Side-chain swaps in a minibinder against an enoyl-CoA hydratase/isomerase family protein

The target was an enoyl-CoA hydratase/isomerase family protein from unclassified Oscillospiraceae, possibly just one domain of it.

Target sequence: MARREANNALSEAFMAEITAAFDQAEADPAVKAVVLTGSDRVFCMGADIEEMLPLTGAEALRWGRLGTDLNLKIERFSKPVVAAVNGMALGGGNELAMACHGRIASRRARFGQPECTLGITPGAGATVRLPRLVGPGWAKQLLFTGEMINAQMAQKIHLIDRVTQPESLLEEAVQWAREMAAPPVCEYKEDK

Starting binder: GSKVRTIDIDMPSFGISKEVLYDMIKRFFILQGNDDEDDIIEFFEEVIEDAKNNKMSIIFVEDD

All structures and effects of sequence changes described here were computed rather than measured.

1. G1S/D63E changed both ends of the binder. Gly1 had no lasting target contact, while Asp63 paired its backbone with target Ala30 and salt-bridged target Lys32. This variant was predicted to bind as well as the parent sequence, here the starting design. Ser1 stayed free and Glu63 kept the same partners, as one might expect from a slightly longer acid. Neither swap was kept.

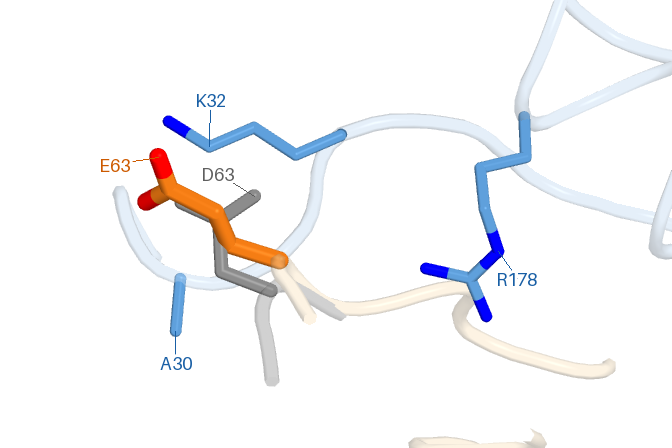
D63E near target Ala30, Lys32 and Arg178, with the old side chain in gray, the new one in orange and the target's residues in blue. Throughout, dashed lines are the polar contacts of just the one model drawn; the text counts only contacts that most of the models share.

2. K3H/S17P/K55P/S57H came next. The binder's Lys3 had a backbone hydrogen bond to target Arg178, Ser17 hydrogen-bonded to target Glu50, and Lys55 and Ser57 paired their backbones with target Ser39 and Thr37. Together, the swaps left the modelled interaction about where it was. His3 kept its bond, and Pro17 traded target Glu50 for Leu118. Pro55, lacking an amide hydrogen, lost its backbone pairing, but His57 added packing and a hydrogen bond to target Ser39. Gains and losses may have cancelled, and the parent stayed.

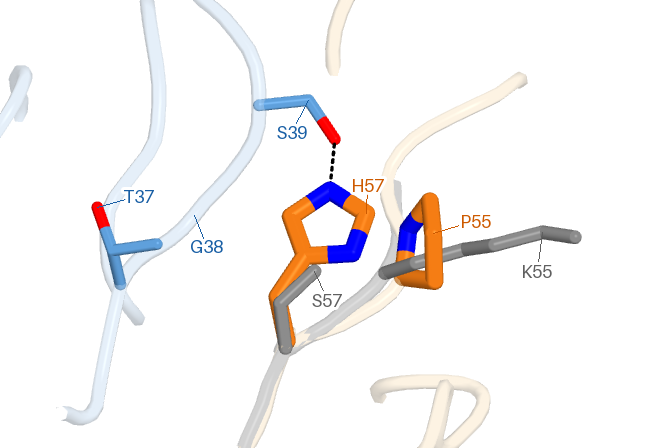
S57H and K55P beside target Thr37, Gly38 and Ser39.

3. M11H/P12T/R27K/D50V replaced a methionine lying against target Phe14 and Cys44, a proline against Leu10, an arginine bound to Thr145 and Glu147, and an aspartate salt-bridged to Arg41. With these in place, the target was predicted to be engaged less well than by the parent. His11 retained only target Phe14, Thr12 and Lys27 had no stable partners, and Val50 rested on target Asp40 and Val42 without bonding to Arg41. The losses were too widespread to blame on one swap, and all were dropped.

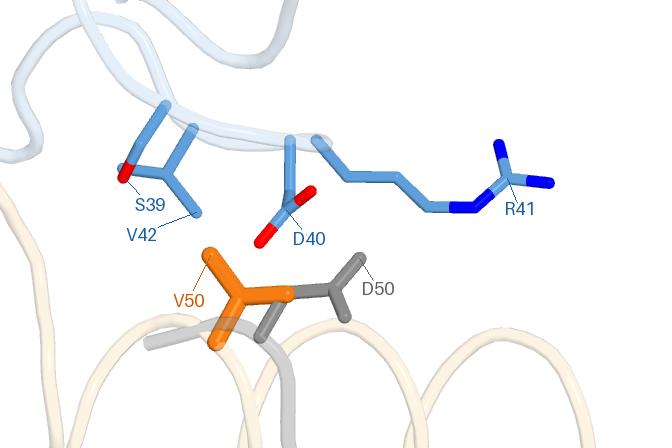
D50V with target Ser39, Asp40, Arg41 and Val42.

4. V20I/S57L enlarged the binder's Val20, which touched target Leu118, and Ser57, which paired with the backbone of target Thr37. In the predictions, this variant ranked alongside the parent. Ile20 kept the same partner, and Leu57 added packing against Thr37 while preserving the pairing. Both sites apparently had room for extra carbon without rewarding it, so the parent was retained.

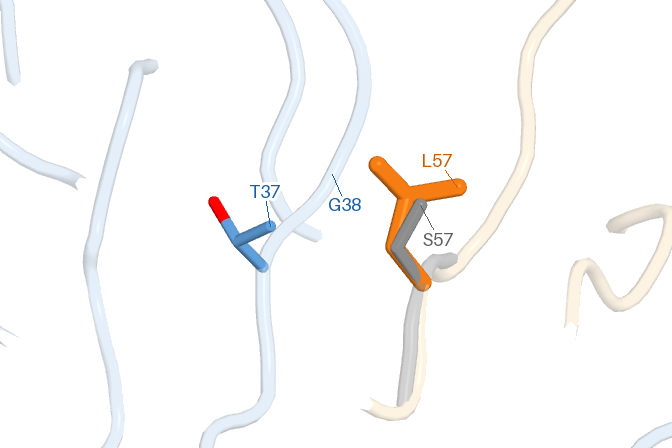
S57L next to target Thr37 and Gly38.

5. S17Y/D50E altered the serine bonded to target Glu50 and the aspartate that bound target Arg41 while sitting close to the like-charged Asp40. Predicted binding was essentially unaffected. Tyr17 lost the hydrogen bond but spread across target Ile49, Glu50, Leu53 and Leu118. The binder's Glu50 kept the Arg41 salt bridge and escaped the close approach of like charges. The contacts do not explain why these apparent gains brought no benefit, and neither swap was adopted.

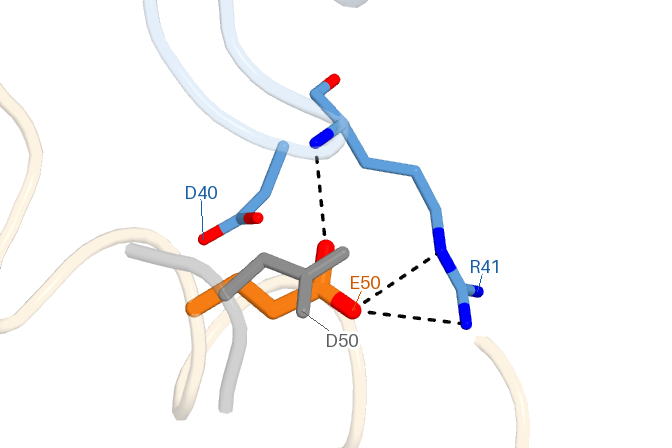
D50E beside target Asp40 and Arg41.

6. S2P/Q32L changed two peripheral binder residues: Ser2 grazed target Val174 and Arg178, and Gln32 grazed target Asn150. The variant's computed affinity was maintained. Pro2 settled against both of the serine's neighbours, while Leu32 made no lasting contact. A little extra packing at the edge seemed insufficient to matter, and the parent stood.

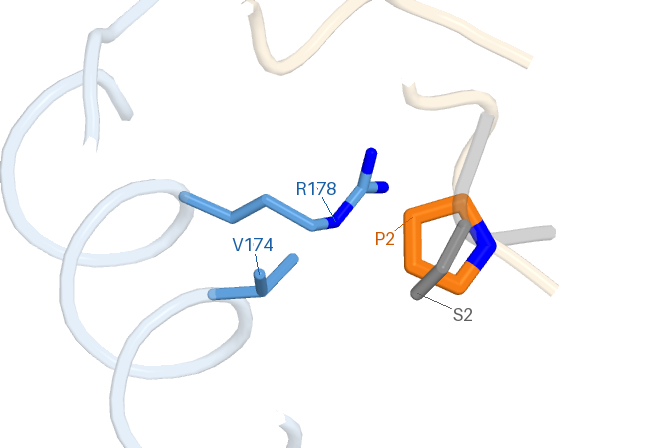
S2P near target Val174 and Arg178.

7. F28E/E46D replaced the binder's Phe28, which covered target Arg110, Met148, Ile149 and Asn150, and shortened Glu46, a salt-bridge partner of target Arg41. This variant was modelled to be as good a binder as the parent. Glu28 covered less surface but formed a salt bridge with Arg110, and Asp46 still reached Arg41. The new charge pair may have offset the lost ring and the loss of binder Arg27's bonds to the target. The swaps were not retained.

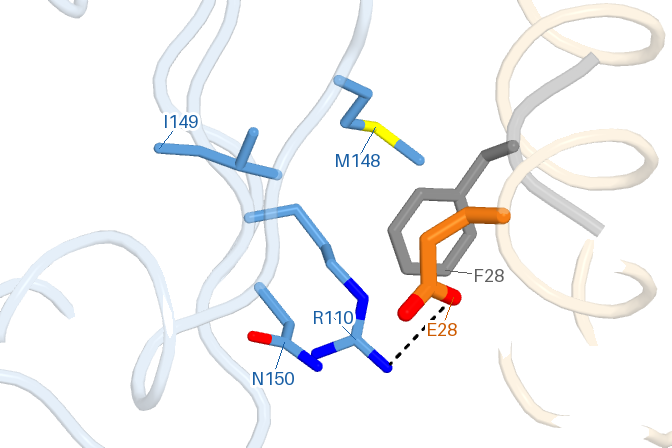
F28E among target Arg110, Met148, Ile149 and Asn150.

8. G15K/F28Y put a side chain on the binder's Gly15, which skimmed target residues Gly46 to Ile49, and added a hydroxyl to the ring lying over target Arg110 and Met148. The pair made no clear difference to the predicted interaction. Lys15 touched target Ala47, while Tyr28 hydrogen-bonded to Arg110 and gave up Ile149. This partly polar patch seemed to accept several chemistries, and the parent remained unchanged.

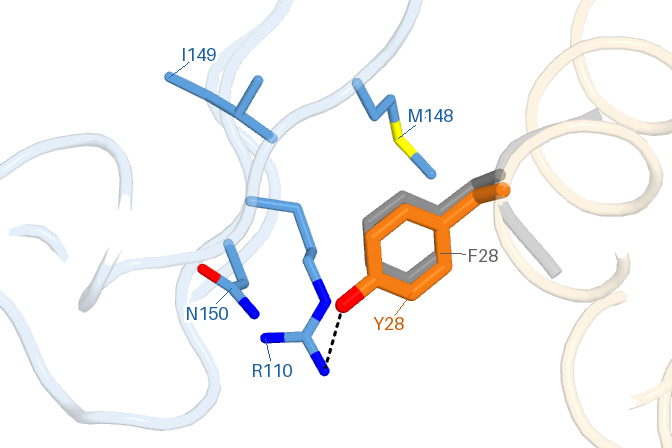
F28Y with target Arg110, Met148, Ile149 and Asn150.

9. I9K/E62P affected both binder strands. Ile9 was nestled against target Phe14, Glu17 and Ile18, and Glu62 lay against target Ala30 and Val31, close to the like-charged Asp28. With these swaps, the target was predicted to be engaged far less well. Lys9 only brushed Glu17, and Pro62 kept just a backbone bond to target Arg178. Binder Val4 also lost target Val174, and binder Arg5 lost its salt bridge to Asp28. A charge on a largely hydrophobic patch and a proline in a strand were both plausible causes, and both were discarded.

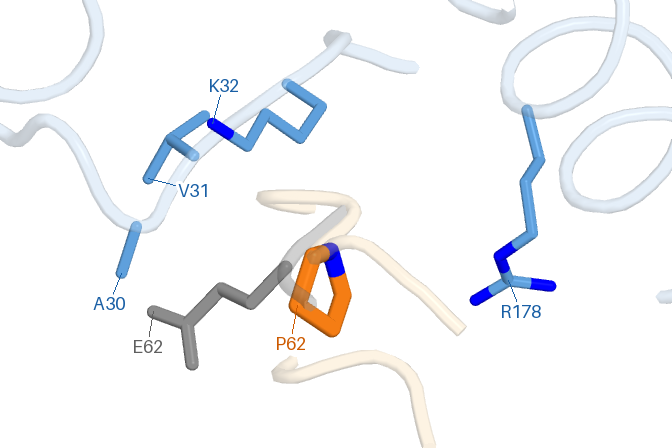
E62P near target Ala30, Val31, Lys32 and Arg178.

10. M11Y/S13Y/E46W/A51H introduced larger rings. The binder's Met11 touched target Phe14 and Cys44, Ser13 was barely within reach of target Asn7, Glu46 salt-bridged target Arg41, and Ala51 skimmed target Val42 and Met45. The variant ranked below the parent in predicted binding. Tyr11 added a hydrogen bond to the backbone of target Gly46, Tyr13 gained nothing, and His51 leaned on Met45. Trp46 could not form a salt bridge, and binder Asp50 lost its own. Leaving Arg41 without either charge partner may have outweighed the new contacts, and the set was dropped.

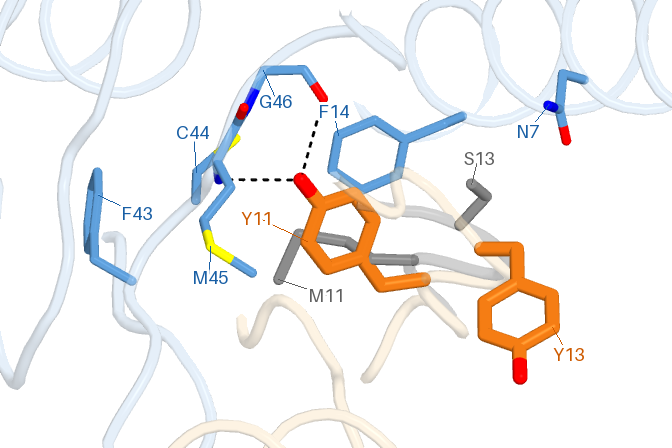
M11Y and S13Y near target Asn7, Phe14 and Phe43 through Gly46.

11. L31K/Q32E placed charges on the binder's first helix, where Leu31 rested against target Glu147 and Gln32 hardly reached target Asn150. Predicted binding improved. Lys31 took over the Glu147 salt bridge from binder Arg27, and Glu32 hydrogen-bonded to Asn150. Charged side chains probably suited this polar edge better, though the swaps were not tested separately. This variant became the parent sequence.

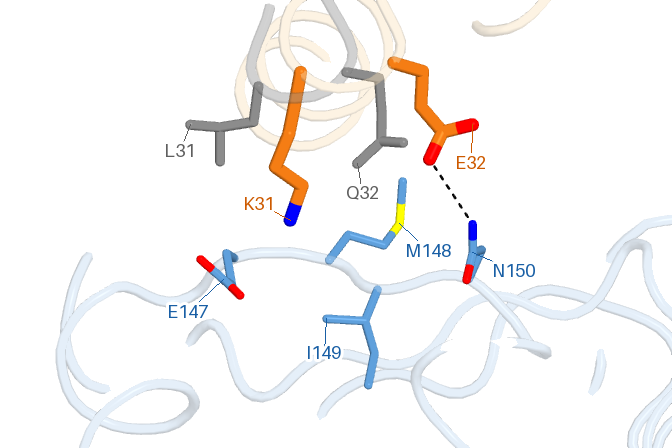
L31K and Q32E beside target Glu147, Met148, Ile149 and Asn150.

12. R5L/L21V/S57I/V61Y was built on that new parent. The binder's Arg5 salt-bridged target Asp28, Leu21 lightly touched target Met45, Met88 and Leu90, and Ser57 paired with target Thr37. Val61 paired with the target's strand and contacted its Ala33, Val174 and Arg178. Expected affinity fell sharply. Val21 and Ile57 packed against Met45 and Thr37, but Leu5 had no partner. Tyr61 hydrogen-bonded to Arg178, and both it and binder Val4 lost Val174. As in variant 9, the Asp28 and Val174 contacts of the first strand vanished together, suggesting that they helped anchor it. The parent was kept.

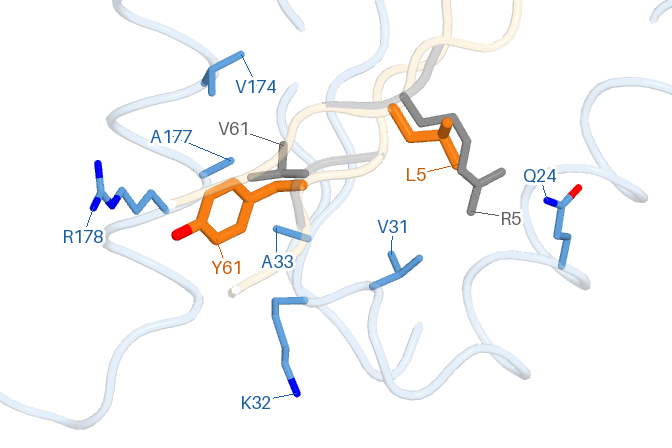
V61Y and R5L with target residues including Lys32, Ala33, Val174 and Arg178.

13. I9M/P12T/I25V/F28R changed the binder's Ile9 on the target's Phe14 patch, Pro12 now also against Phe14, Ile25 at the fringe of target Met148, and Phe28 over target Arg110 and Met148 to Asn150. This variant was predicted to be a worse binder than the parent. Met9 kept the isoleucine's partners and Val25 contacted Met148, but Thr12 had no contact, as in variant 3. Arg28 turned from the like-charged Arg110 to target Glu147 and covered less surface. Losing the proline or the ring may have been responsible, and nothing was carried forward.

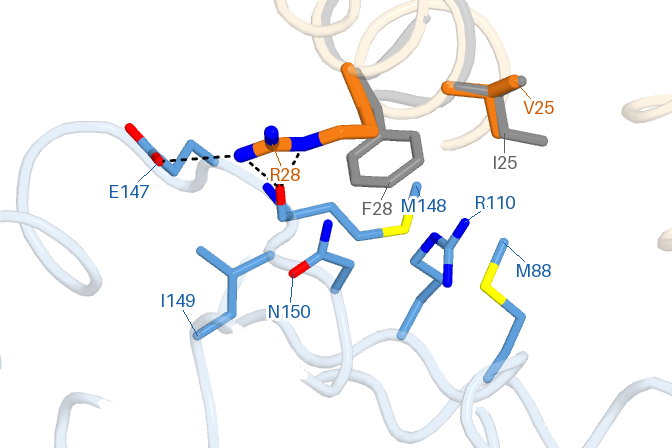
F28R and I25V near target Met88, Arg110 and Glu147 through Asn150.

14. S2W/V4E/M11Q/D63R changed the binder's Ser2, barely touching target Arg178, Val4 on target Val174, Met11 on target Phe14 and Cys44, and Asp63, salt-bridged to target Lys32. The combination strengthened the modelled interaction. Trp2 lay against Lys32 and Arg178, while Glu4 kept Val174 and added a salt bridge to Arg178. Gln11 preserved the methionine's packing and hydrogen-bonded to the backbone of target Phe43. Arg63 lost the salt bridge but kept its backbone pairing, and binder Val61 and Glu62 both released Arg178. Adding polar bonds while retaining the packing at positions 4 and 11 may explain the gain, though no swap was isolated. The whole set entered the parent sequence.

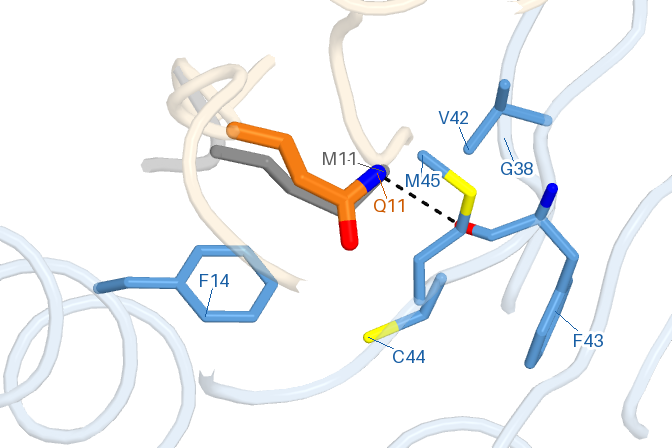
M11Q with target residues including Phe14, Phe43 and Cys44.

15. N54A/K55L altered the entry to the binder's second strand. Asn54 hydrogen-bonded to target Ser39 and Val42, and Lys55 bound Ser39 through its backbone. With this pair, the target was predicted to be engaged better than by the parent. Ala54 gave up the hydrogen bonds and simply rested on Val42, while Leu55 kept the backbone bonds. The contacts offered no clear explanation for the gain. Both swaps were carried forward.

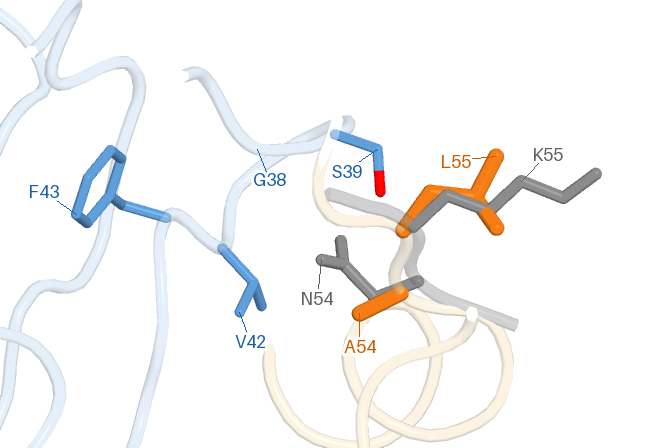
N54A and K55L beside target Gly38, Ser39, Val42 and Phe43.

16. D10P/E45D changed the binder's Asp10, which only grazed target Phe14, and Glu45, which had no stable target partner. The computed ranking put this variant level with the parent. Pro10 still only grazed Phe14 and Asp45 remained free, so these positions probably contributed little to the interface. The parent was retained.

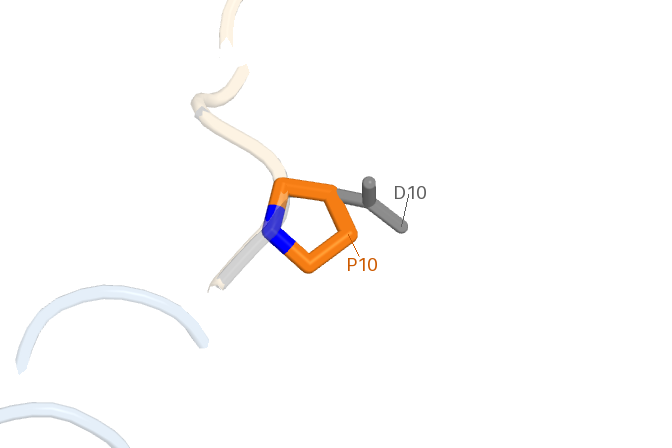
D10P, with no target residue close enough to be drawn.

The best design was variant 15, combining L31K/Q32E, S2W/V4E/M11Q/D63R and N54A/K55L. It was predicted to bind far better than the start, and its interface was modelled with confidence.

Final binder: GWKERTIDIDQPSFGISKEVLYDMIKRFFIKEGNDDEDDIIEFFEEVIEDAKNALMSIIFVERD

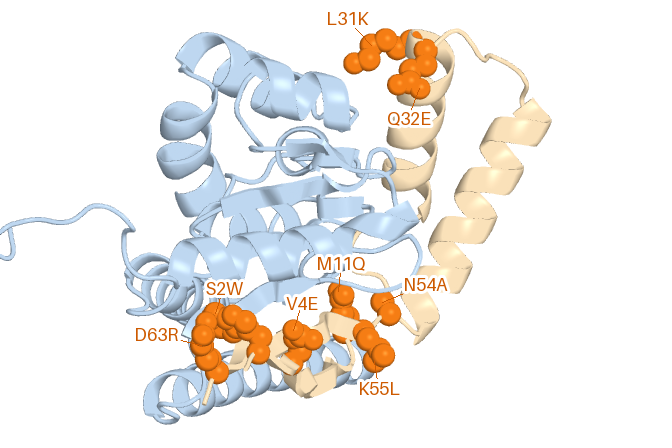
The whole final complex, with the target in pale blue, the binder in pale orange and side chains that differ from the start as orange spheres.

For this target, the predictions favored a binder strand at positions 55 to 63 paired with the target's backbone along Ala30 to Ser39. Binder Met56, Ile58, Ile59, Phe60 and Val61 supplied hydrophobic packing along it, while Ile9 and Pro12 covered target Phe14 and Met24 sat against target Leu90, Pro114 and Met148. Several of these were never varied, so their importance rested on modelled contacts alone.

Around that core, the predictions favored complementary charges: binder Glu4 for target Arg178, Arg5 for Asp28, Lys31 for Glu147, and acids at 46 and 50 for Arg41. The improved variants also brought tryptophan at 2, hydrogen-bonding side chains at 11 and 32, alanine at 54 and leucine at 55. Position 28 tolerated phenylalanine, tyrosine or glutamate, and position 63 needed no acid.

The predictions argued most against combinations that pulled the first strand away from target Asp28 and Val174, which included lysine at 9 with proline at 62, and leucine at 5 with tyrosine at 61. They also disfavored variants with threonine at 12, arginine at 28, or a nonpolar residue at 46 or 50. Each of these came with other swaps, so the warnings apply most firmly to the combinations.